The target was a ricin B lectin domain-containing protein from Actinomycetes.

Target sequence: MPAPQASKGASTITGSGGKCLAAGPVTLYGGTALQLYDCDGSASQNWSVASDGSLRSRGECMDVRDAGTVNGSQVQLFSCNTTPAQHWTYTSRRELVNPQSGRCLDADRLEIWDCTGGTDQKWTLPSP

Starting antibody Fv, numbered sequentially along each chain: VH: EVQLVESGGGLVQPGGSLRLSCAASGFNISDGSMSWVRQAPGKGLEWVATISGGGGSTYYLDSVKGRFTISRDSSKNTLYLQMNSLRAEDTAVYYCAPSGQNGFPYWGQGTLVTVSS VL: DIQMTQSPSSLSASVGDRVTITCKASQNIANLLAWYQQKPGKAPKTLIYLASKLATGVPSRFSGSGSGTDFTLTISSLQPEDFATYFCLQSLNFKSTFGQGTKVEIK

The predicted pose of the binder on its target:
């Protein structure tokens, strides 16, 4: 009998090259860095989509650091706080847009950037 | 271990200039935001300037805009505050600190700037 | 810019008293508020961050509460070493602002 293929995206956010968004190390600044790695099934790659527009991993929220709005503002995990820095809209173009900035999550450096339509800005989310 | 050492303070006449330095160790100052905070003698704490991590966007207290410039040198792991057109009201102890949504977790011991005729 | 209004500006209390200090923000800052203690001649020390989380090494008699615009620092039983000035700080974005400070004097 063939081995069951692991279900891609059941709890993962996948992006460029089919890689999984992962929680990395905690920083001096109190947040957790984000990284894009091969999908490995680990808890660091578990995400959920909340009805309030937040994207959550291990009880924390995807967050634009310091409520930045400009190109290159870093994205992290941070304590959930319901601010616009933690609000994301998933578009029909598979973009994750932060409405406060009007900018898209970009896989290249895990930052927000002007929406280009490029493959580094296309994401697949887990089901709600 | 995180350490922050401010230097470059001193006595200066109104209209003069000073450059403050903050030598950091135990972390990379370019990985996140760094701030200057000041305290006039007998007064409260006042945020002065912030430089963001990575791209280095800068933010200033309104009363120092155009006179003060925050910058950093990643190769020396050092934060700077260039203070021009100094006024008596700029007299304060100046602290540097890493900064963020958790506030200021670490502070240096400060460097005193006195602006007096 | 976000204004932080801290009260009272000063108070006197006896050892063992419960002390309450408040900060009010001019707009919603969620829980992005910290409390600092400063003794004369020294740099500020973090007591509370994210409105209610106790910093490492801070005695449990200190607590913080609130969210949105109204925040409180409580010292449940004042000790002689708590003579100091206390500041709140909002950190919603890059332009942080402090409250005016509260000087706590021991009778």
């Amino acid at each position: 009998m063939p081995a069951p293929q692991a279900s891609k995206g059941a709890s993962t956010i996948t992006g460029s090259g089919g890689k999984c968004l992962a929680a990395g190390p905690v920083t001096l600044y109190g947040g957790t860095a984000l990284q894009l790695y091969d999908c490995d099934g680990s808890a660091s790659q578990n995400w959920s989509v909340a009805s309030d527009g937040s994207l959550r991993s291990r009880g924390e929220c995807m967050d634009v650091r310091d409520a930045g709005t400009v190109n290159g503002s870093q994205v992290q995990l941070f304590s959930c706080n319901t601010t616009p820095a933690q609000h994301w809209t998933y578009t029909s173009r598979r973009e994750l847009v932060n409405p406060q900035s009007g900018r898209c999550l970009d896989a290249d450096r895990l930052e927000i950037w002007d929406c280009t339509g490029g493959t580094d800005q296309k994401w697949t989310l887990p089901s709600p | 271990e995180v350490q922050l050492v401010e230097s470059g303070g001193g006595l200066v006449q109104p209209g003069g200039s000073l450059r403050l330095s903050c030598a950091a160790s135990g972390f990379n100052i370019s990985d996140g935001s760094m701030s200057w905070v000041r305290q006039a003698p007998g007064k409260g704490l006042e945020w002065v300037a912030t430089i963001s991590g990575g791209g280095g966007s800068t933010y200033y207290l309104d009363s120092v805009k155009g006179r003060f410039t925050i910058s950093r040198d990643s190769s020396k792991n050092t934060l700077y505050l260039q203070m021009n057109s100094l006024r008596a009201e700029d007299t304060a102890v100046y602290y540097c600190a890493p900064s963020g949504q958790n506030g200021f977790p670490y502070w240096g011991q400060g460097t005193l700037v006195t602006v007096s005729s | 810019d976000i204004q932080m209004t801290q009260s009272p500006s000063s108070l006197s209390a006896s050892v063992g008293d419960r002390v309450t200090i408040t900060c009010k923000a001019s707009q919603n800052i969620a829980n992005l508020l910290a409390w600092y203690q400063q003794k004369p001649g020294k740099a500020p020390k973090t007591l509370i961050y994210l409105a209610s989380k106790l910093a490492t090494g801070v005695p449990s008699r200190f607590s913080g509460s609130g969210s949105g615009t109204d925040f409180t620092l409580t010292i449940s039983s004042l000790q002689p070493e708590d003579f100091a000035t206390y500041f709140c700080l909002q950190s919603l974005n890059f332009k942080s602002t402090f409250g005016q400070g509260t000087k706590v004097e021991i009778k």

Nothing was measured at the bench, and every structure and effect on binding described here is a model's prediction.

The first variant, heavy I29A + S33N + N102T, was predicted to have impaired binding. In CDR-H3, heavy Thr102 packed against the target's Phe78, as asparagine had, and added a hydrogen bond to the backbone of target Tyr29. In CDR-H1, heavy Asn33 preserved serine's hydrogen bond to target Asp66. However, heavy Ala29 lost isoleucine's faint contact with Tyr29, and heavy Pro98 stopped packing on that ring. The lost packing may have outweighed the new bond, and the starting design remained the parent sequence.

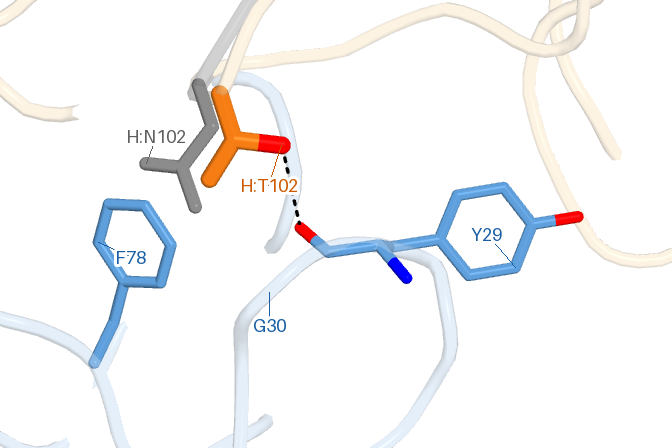
Heavy N102T is shown with target Tyr29, Gly30 and Phe78, with the old side chain gray, the new one orange and target residues blue. Here and below, any dashes link polar atoms that lie close in one sampled model; a bond that most other predictions lack is treated as absent in the text.

In the modelling, heavy S57P + Q101R + N102S appeared to boost binding. Heavy Gln101 had hydrogen-bonded to the target's Asp63 and Gln76. Arginine gave up those bonds but kept the backbone hydrogen bond to target Asp66, still packed on Asp66 and Phe78, and reached target Thr83 with a new hydrogen bond. Heavy Ser102 traded packing on Phe78 for a bond to the target's Tyr29 backbone, while heavy Pro57 in CDR-H2 only grazed target Val70, like the serine before it.

Elsewhere, light Asn31 gained a hydrogen bond to target Ser79, while heavy Ser33 lost its bond to Asp66 and heavy Pro98 and Tyr106 lost packing. No single mutation could be credited, and all three entered the parent sequence.

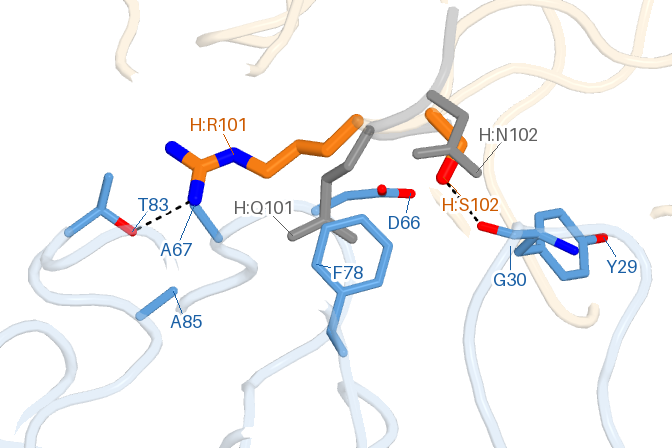
Heavy Q101R and N102S are shown with target Tyr29, Asp66, Phe78 and Thr83.

The binder with heavy S33A + heavy R101K + light N31L was predicted to fall far short of the parent sequence. The model could not place it on the target with confidence. The mutations removed the side chains that had hydrogen-bonded to target Thr83 (heavy Arg101) and Ser79 (light Asn31), either of which could have mattered. Heavy Ser33 had been only a marginal contact.

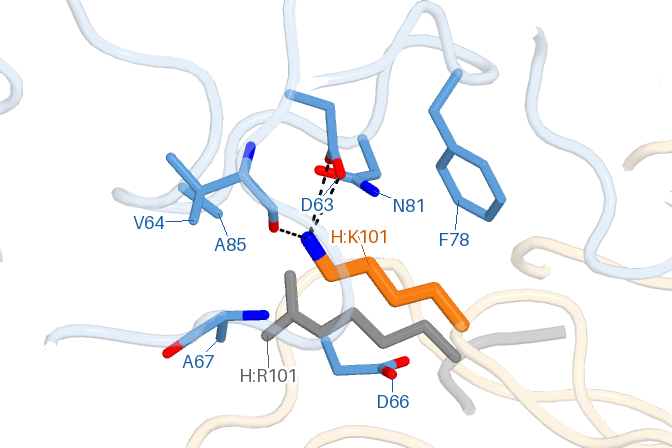
Heavy R101K is shown with target Asp63, Asp66 and Phe78.

With heavy G100L + S102G + Y106V, the binder was expected to engage the target far less readily. Heavy Leu100 packed on target Tyr29, where glycine had only brushed target Asp66, but heavy Gly102 lost serine's bond to the Tyr29 backbone and heavy Val106 lost a faint contact with target Leu28. The pose shifted. Heavy Arg101 gained a salt bridge to target Asp63 but lost its backbone bond to Asp66, and heavy Gly32 lost its bond to Tyr29. The new salt bridge apparently did not make up for disturbing these anchors.

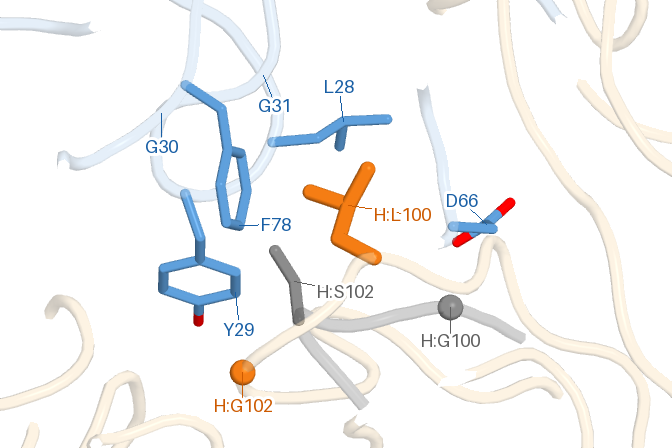
Heavy G100L and S102G are shown with target Leu28, Tyr29, Asp66 and Phe78.

Carrying heavy G56P + light L50R, the binder had a far weaker predicted interaction than the parent sequence. No reliable pose emerged. Light Leu50 in CDR-L2 had packed on target Phe78, and a charged replacement may have suited that nonpolar contact poorly. Heavy Gly56 had hardly touched the target, but proline restricts the backbone and could have distorted CDR-H2.

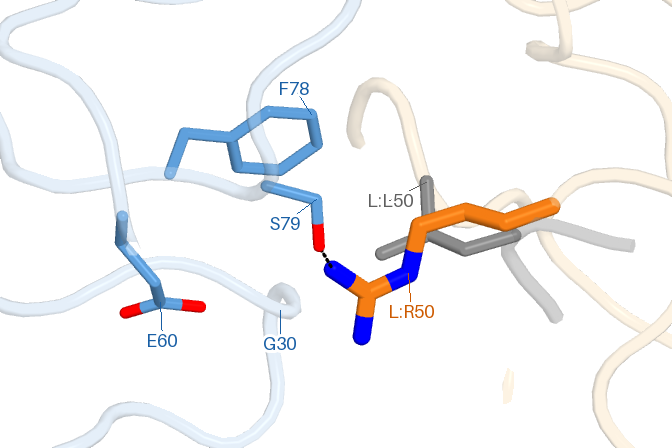
Light L50R is shown with target Gly30, Glu60, Phe78 and Ser79.

The heavy G100S variant showed improved binding in the prediction. Where glycine had only skimmed target Asp66, serine packed on target Tyr29 and hydrogen-bonded to its backbone. Heavy Ser102 also gained packing on target Phe78. Because this mutation came alone, the gain belonged to it, probably because serine supplied a polar contact with little added bulk. It joined the parent sequence.

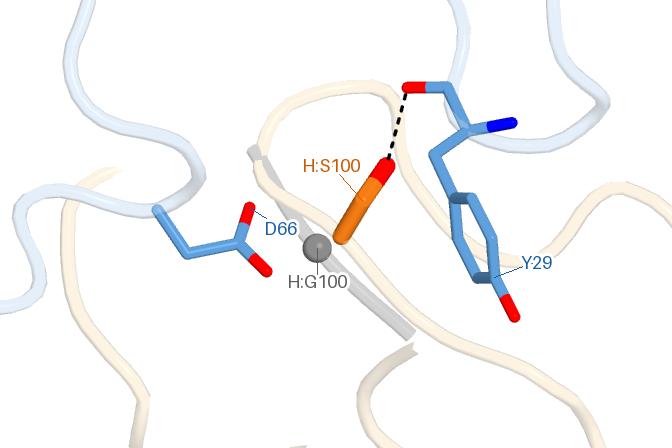
Heavy G100S is shown with target Tyr29 and Asp66.

According to the model, heavy R101W + heavy S102V + light A30T severely compromised binding. Heavy Trp101 kept the backbone bond to target Asp66 and spread its packing to target Ala67 and Ala85, but lost the hydrogen bond to Thr83. Heavy Val102 packed on the target's Tyr29, Gly30 and Phe78, but had no hydroxyl to bond with the Tyr29 backbone. Light Thr30 lost alanine's contact with target Asn81, and the light chain also lost its Ser79 hydrogen bond, its Leu32 packing on Phe78 and the salt bridge from light Lys53 to target Glu60. Broader nonpolar contact seemed a poor exchange for these specific interactions.

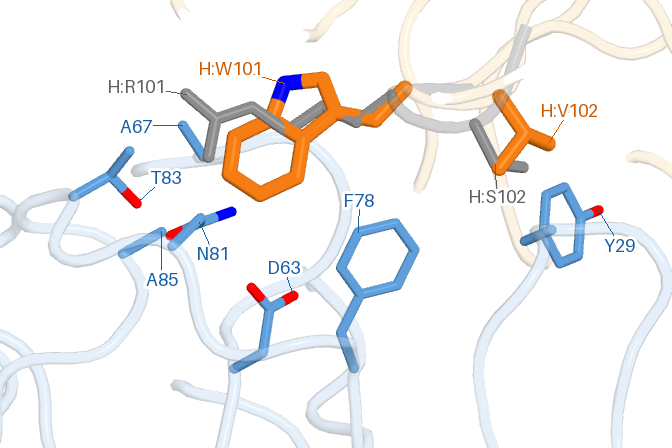
Heavy R101W and S102V are shown with target Tyr29, Ala67, Phe78, Thr83 and Ala85.

The binder with light L50I roughly matched the parent sequence in predicted binding. Isoleucine packed on target Phe78, as leucine had, and also touched target Ser79. The position seemed to accept either aliphatic shape, and the parent sequence kept leucine.

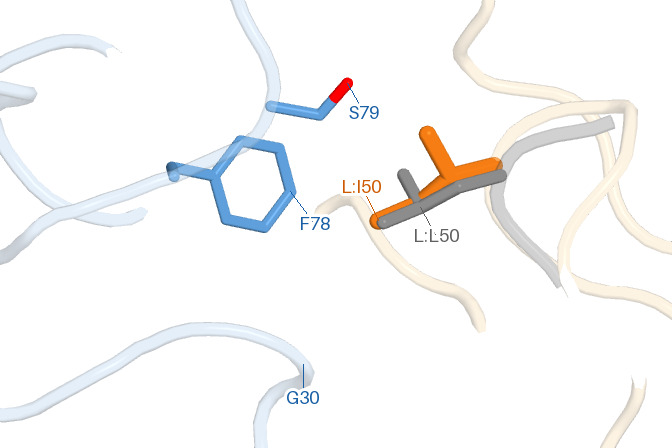
Light L50I is shown with target Gly30, Phe78 and Ser79.

Given heavy F27W + G32S + S33W, the binder was predicted to bind much less readily. Within CDR-H1, heavy Trp27 kept phenylalanine's packing on target Leu28, heavy Ser32 hydrogen-bonded to and packed on target Tyr29, which glycine had bonded through its backbone, and heavy Trp33 packed on target Asp66. The losses fell in CDR-H3, where heavy Ser100 no longer bonded to the Tyr29 backbone and heavy Ser102 left target Phe78. A bulkier CDR-H1 may have crowded its neighbour.

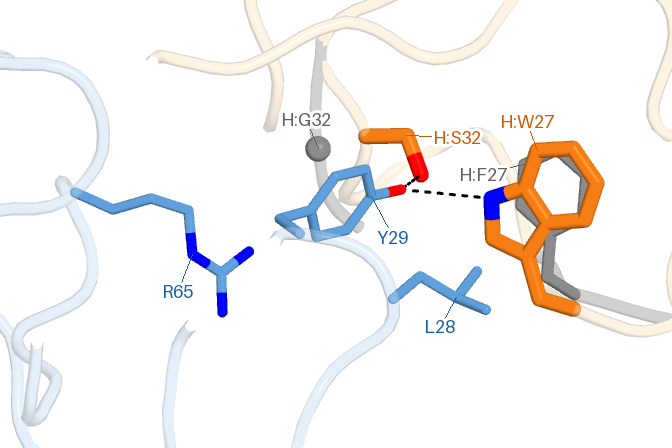
Heavy F27W and G32S are shown with target Leu28, Tyr29 and Arg65.

Carrying heavy R101Y + light A30V, the binder formed a much weaker modelled interaction than the parent sequence. Its position on the target was too uncertain to assign contacts. Heavy Arg101 had engaged the target's Asp66, Phe78 and Thr83, and light Ala30 had rested on target Asn81, so either change could have been responsible.

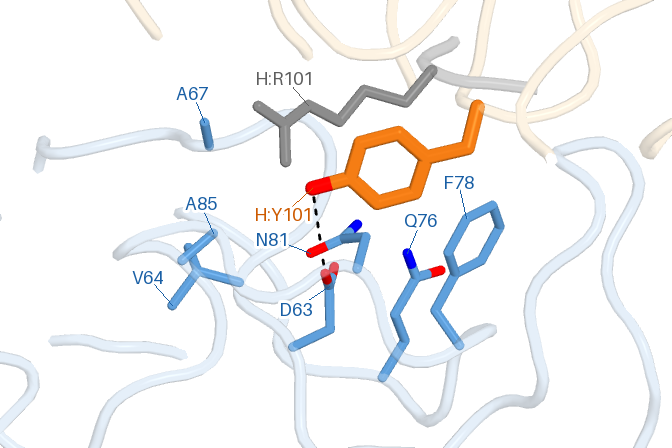
Heavy R101Y is shown with target Asp63, Gln76, Phe78 and Asn81.

Predicted binding for the variant with heavy R101Y alone was badly impaired. Again there was no dependable pose, so this mutation was sufficient without the light-chain change. A rigid aromatic ring probably could not follow arginine's path along target Asp66 and Phe78 to Thr83.

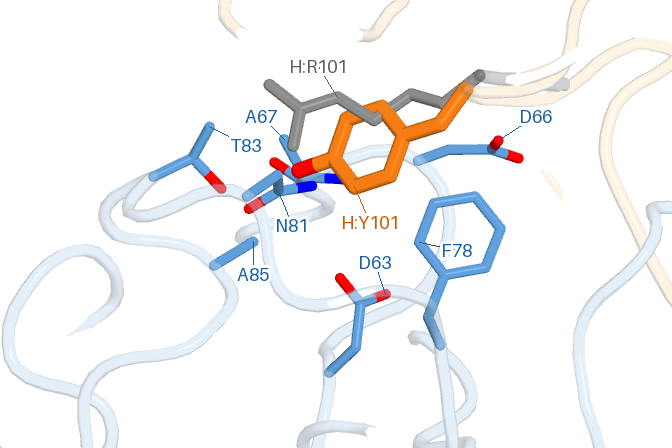
Heavy R101Y is shown with target Asp66, Phe78 and Thr83.

In the calculations, heavy R101K alone appeared to weaken binding sharply. Lysine kept the backbone bond to target Asp66 and the packing on Phe78, but lost arginine's packing on Asp66 and its hydrogen bond to target Thr83. Heavy Ser102 also slipped off Phe78, although heavy Ser33 regained its bond to Asp66. Positive charge was therefore not enough. The site seemed to favor arginine's reach and its flat guanidinium group, which offers several hydrogen-bond donors.

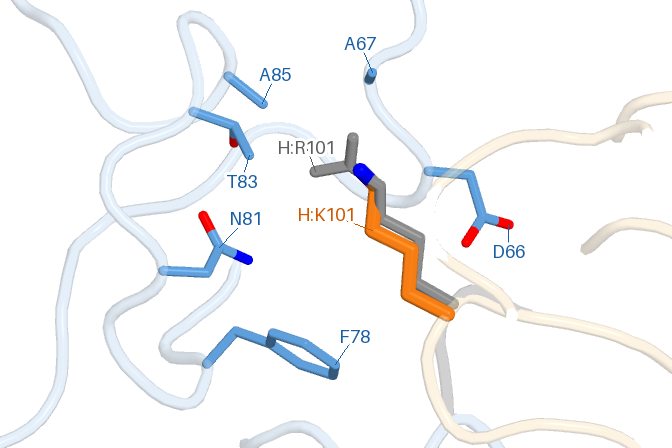
Heavy R101K is shown with target Asp66, Phe78 and Thr83.

The binder with heavy P98V + light N31S + light L32E was computed to underperform the parent sequence by a wide margin. Heavy Val98 packed on target Tyr29, whereas proline had packed on Leu28. In CDR-L1, light Ser31 lost asparagine's bond to target Ser79, perhaps being too short, and light Glu32 exchanged leucine's packing on target Phe78 for a hydrogen bond to Asn81. Uncovering Phe78 was a plausible cost, though the three effects could not be separated.

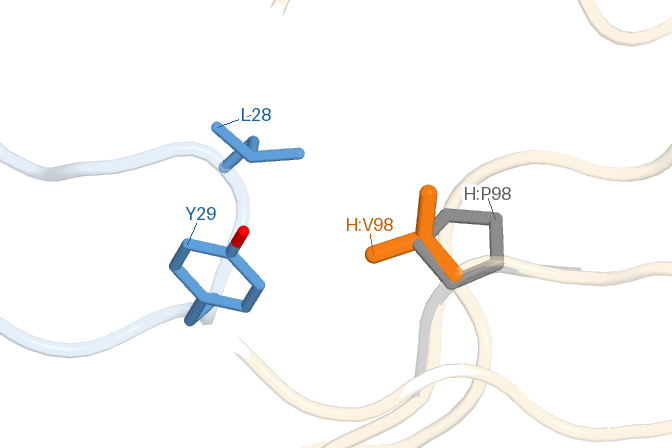
Heavy P98V is shown with target Leu28 and Tyr29.

With heavy G54Q + light F94L, the binder was predicted to bind the target more readily. Heavy position 54 in CDR-H2 made no lasting target contact as either residue, and light Leu94 in CDR-L3 packed on target Asp66 just as phenylalanine had. The contacts did not explain the gain. Both mutations were carried into the parent sequence.

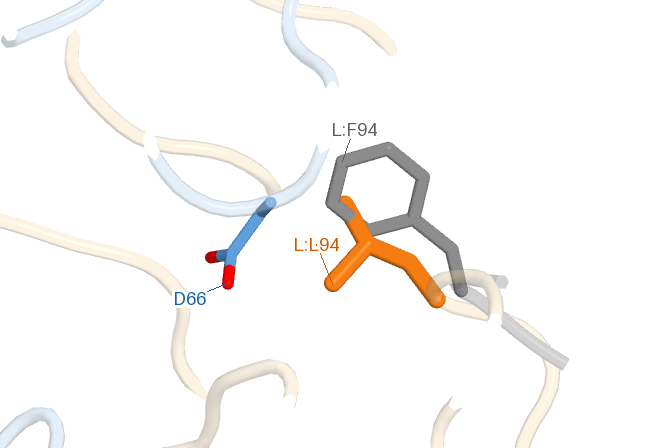
Light F94L is shown with target Asp66.

Carrying heavy F27Y + S100Y, the binder was expected to interact far more weakly than the parent sequence. Heavy Tyr27 lost phenylalanine's packing on target Leu28. Heavy Tyr100 still packed on target Tyr29 but lacked serine's bond to its backbone. Heavy Gly32, Pro98 and Arg101 also lost contacts with the target's Tyr29, Leu28 and Phe78, respectively. As with leucine earlier, a large residue at heavy position 100 may have disturbed the fit, although neither was tried alone.

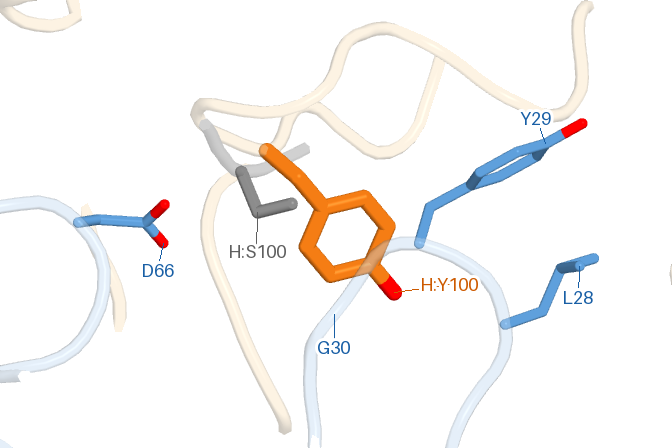
Heavy S100Y is shown with target Leu28, Tyr29, Gly30 and Asp66.

Predicted binding of the heavy N28H variant was essentially unchanged. Both asparagine and histidine made only glancing contact with target Tyr29, suggesting that this CDR-H1 position lay at the rim of the interface. The parent sequence kept asparagine.

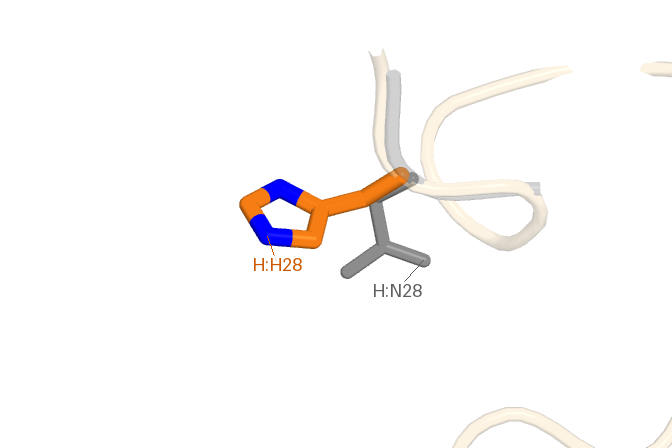
Heavy N28H is shown with no target residue near enough to be drawn.

In the modelling, light L50Y + L92Q appeared to compromise binding greatly. Light Tyr50 kept leucine's packing on target Phe78, touched Ser79 and added a hydrogen bond to the backbone of target Gly30. Light Gln92 lost only leucine's slight contact with target Thr83. These contacts did not account for so large a drop, and neither mutation was adopted.

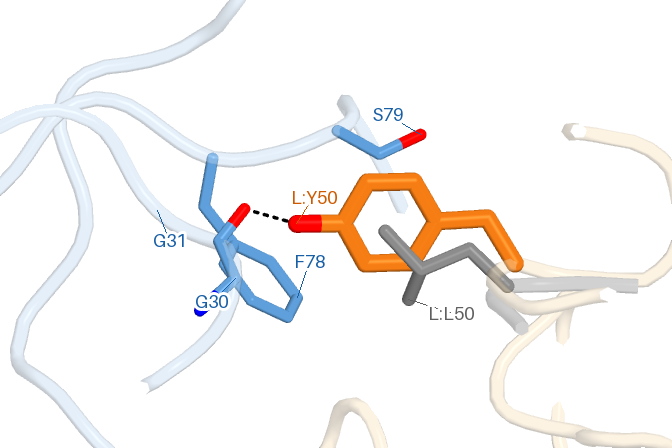
Light L50Y is shown with target Gly30, Phe78 and Ser79.

The best design carried heavy G54Q + S57P + G100S + Q101R + N102S and light F94L. It had a confidently modelled interface and was predicted to bind far better than the starting design.

Final sequence: VH: EVQLVESGGGLVQPGGSLRLSCAASGFNISDGSMSWVRQAPGKGLEWVATISGQGGPTYYLDSVKGRFTISRDSSKNTLYLQMNSLRAEDTAVYYCAPSSRSGFPYWGQGTLVTVSS VL: DIQMTQSPSSLSASVGDRVTITCKASQNIANLLAWYQQKPGKAPKTLIYLASKLATGVPSRFSGSGSGTDFTLTISSLQPEDFATYFCLQSLNLKSTFGQGTKVEIK

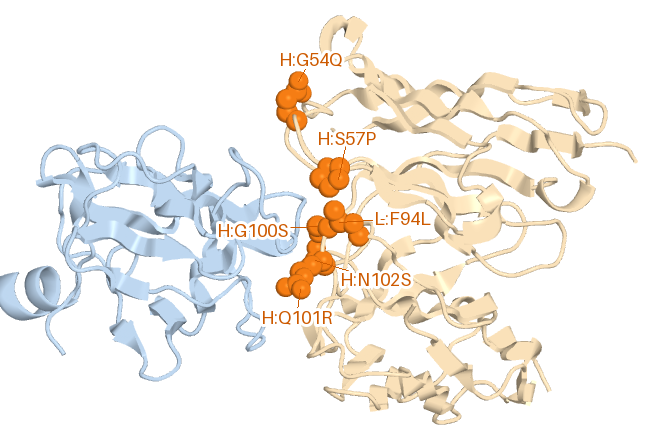
The final complex is shown with the target pale blue, the binder pale orange and the side chains that differ from the start as orange spheres.

For this target, the predictions favor a CDR-H3 with serine, arginine and serine at heavy positions 100 to 102. The two small polar residues hydrogen-bond to the backbone of the target's Tyr29 loop, while arginine holds target Asp66, lies against Phe78 and bonds to Thr83. Lysine and tyrosine each fared far worse than that arginine.

Around this core, the favored design covers the target's Phe78, which sits on a strand, with light Leu32 and leucine or isoleucine at light position 50. It covers target Leu28 with heavy Phe27, Pro98 and Pro105, and rests light Leu94 on Asp66. Light Ala30, Asn31 and Lys53 meet the target's Asn81, Ser79 and Glu60, and the backbones of heavy Asp31 and Gly32 bond to its Arg65 and Tyr29.

The predictions argue against bulk at heavy positions 32, 33 and 100, loss of the hydroxyl at heavy 102, and charged residues at light 32 and 50, though these cautions all rest on combined mutations. Added contacts were generally not favored when they came at the expense of the hydrogen bonds to the target's Tyr29 and Thr83 or the packing on its Phe78.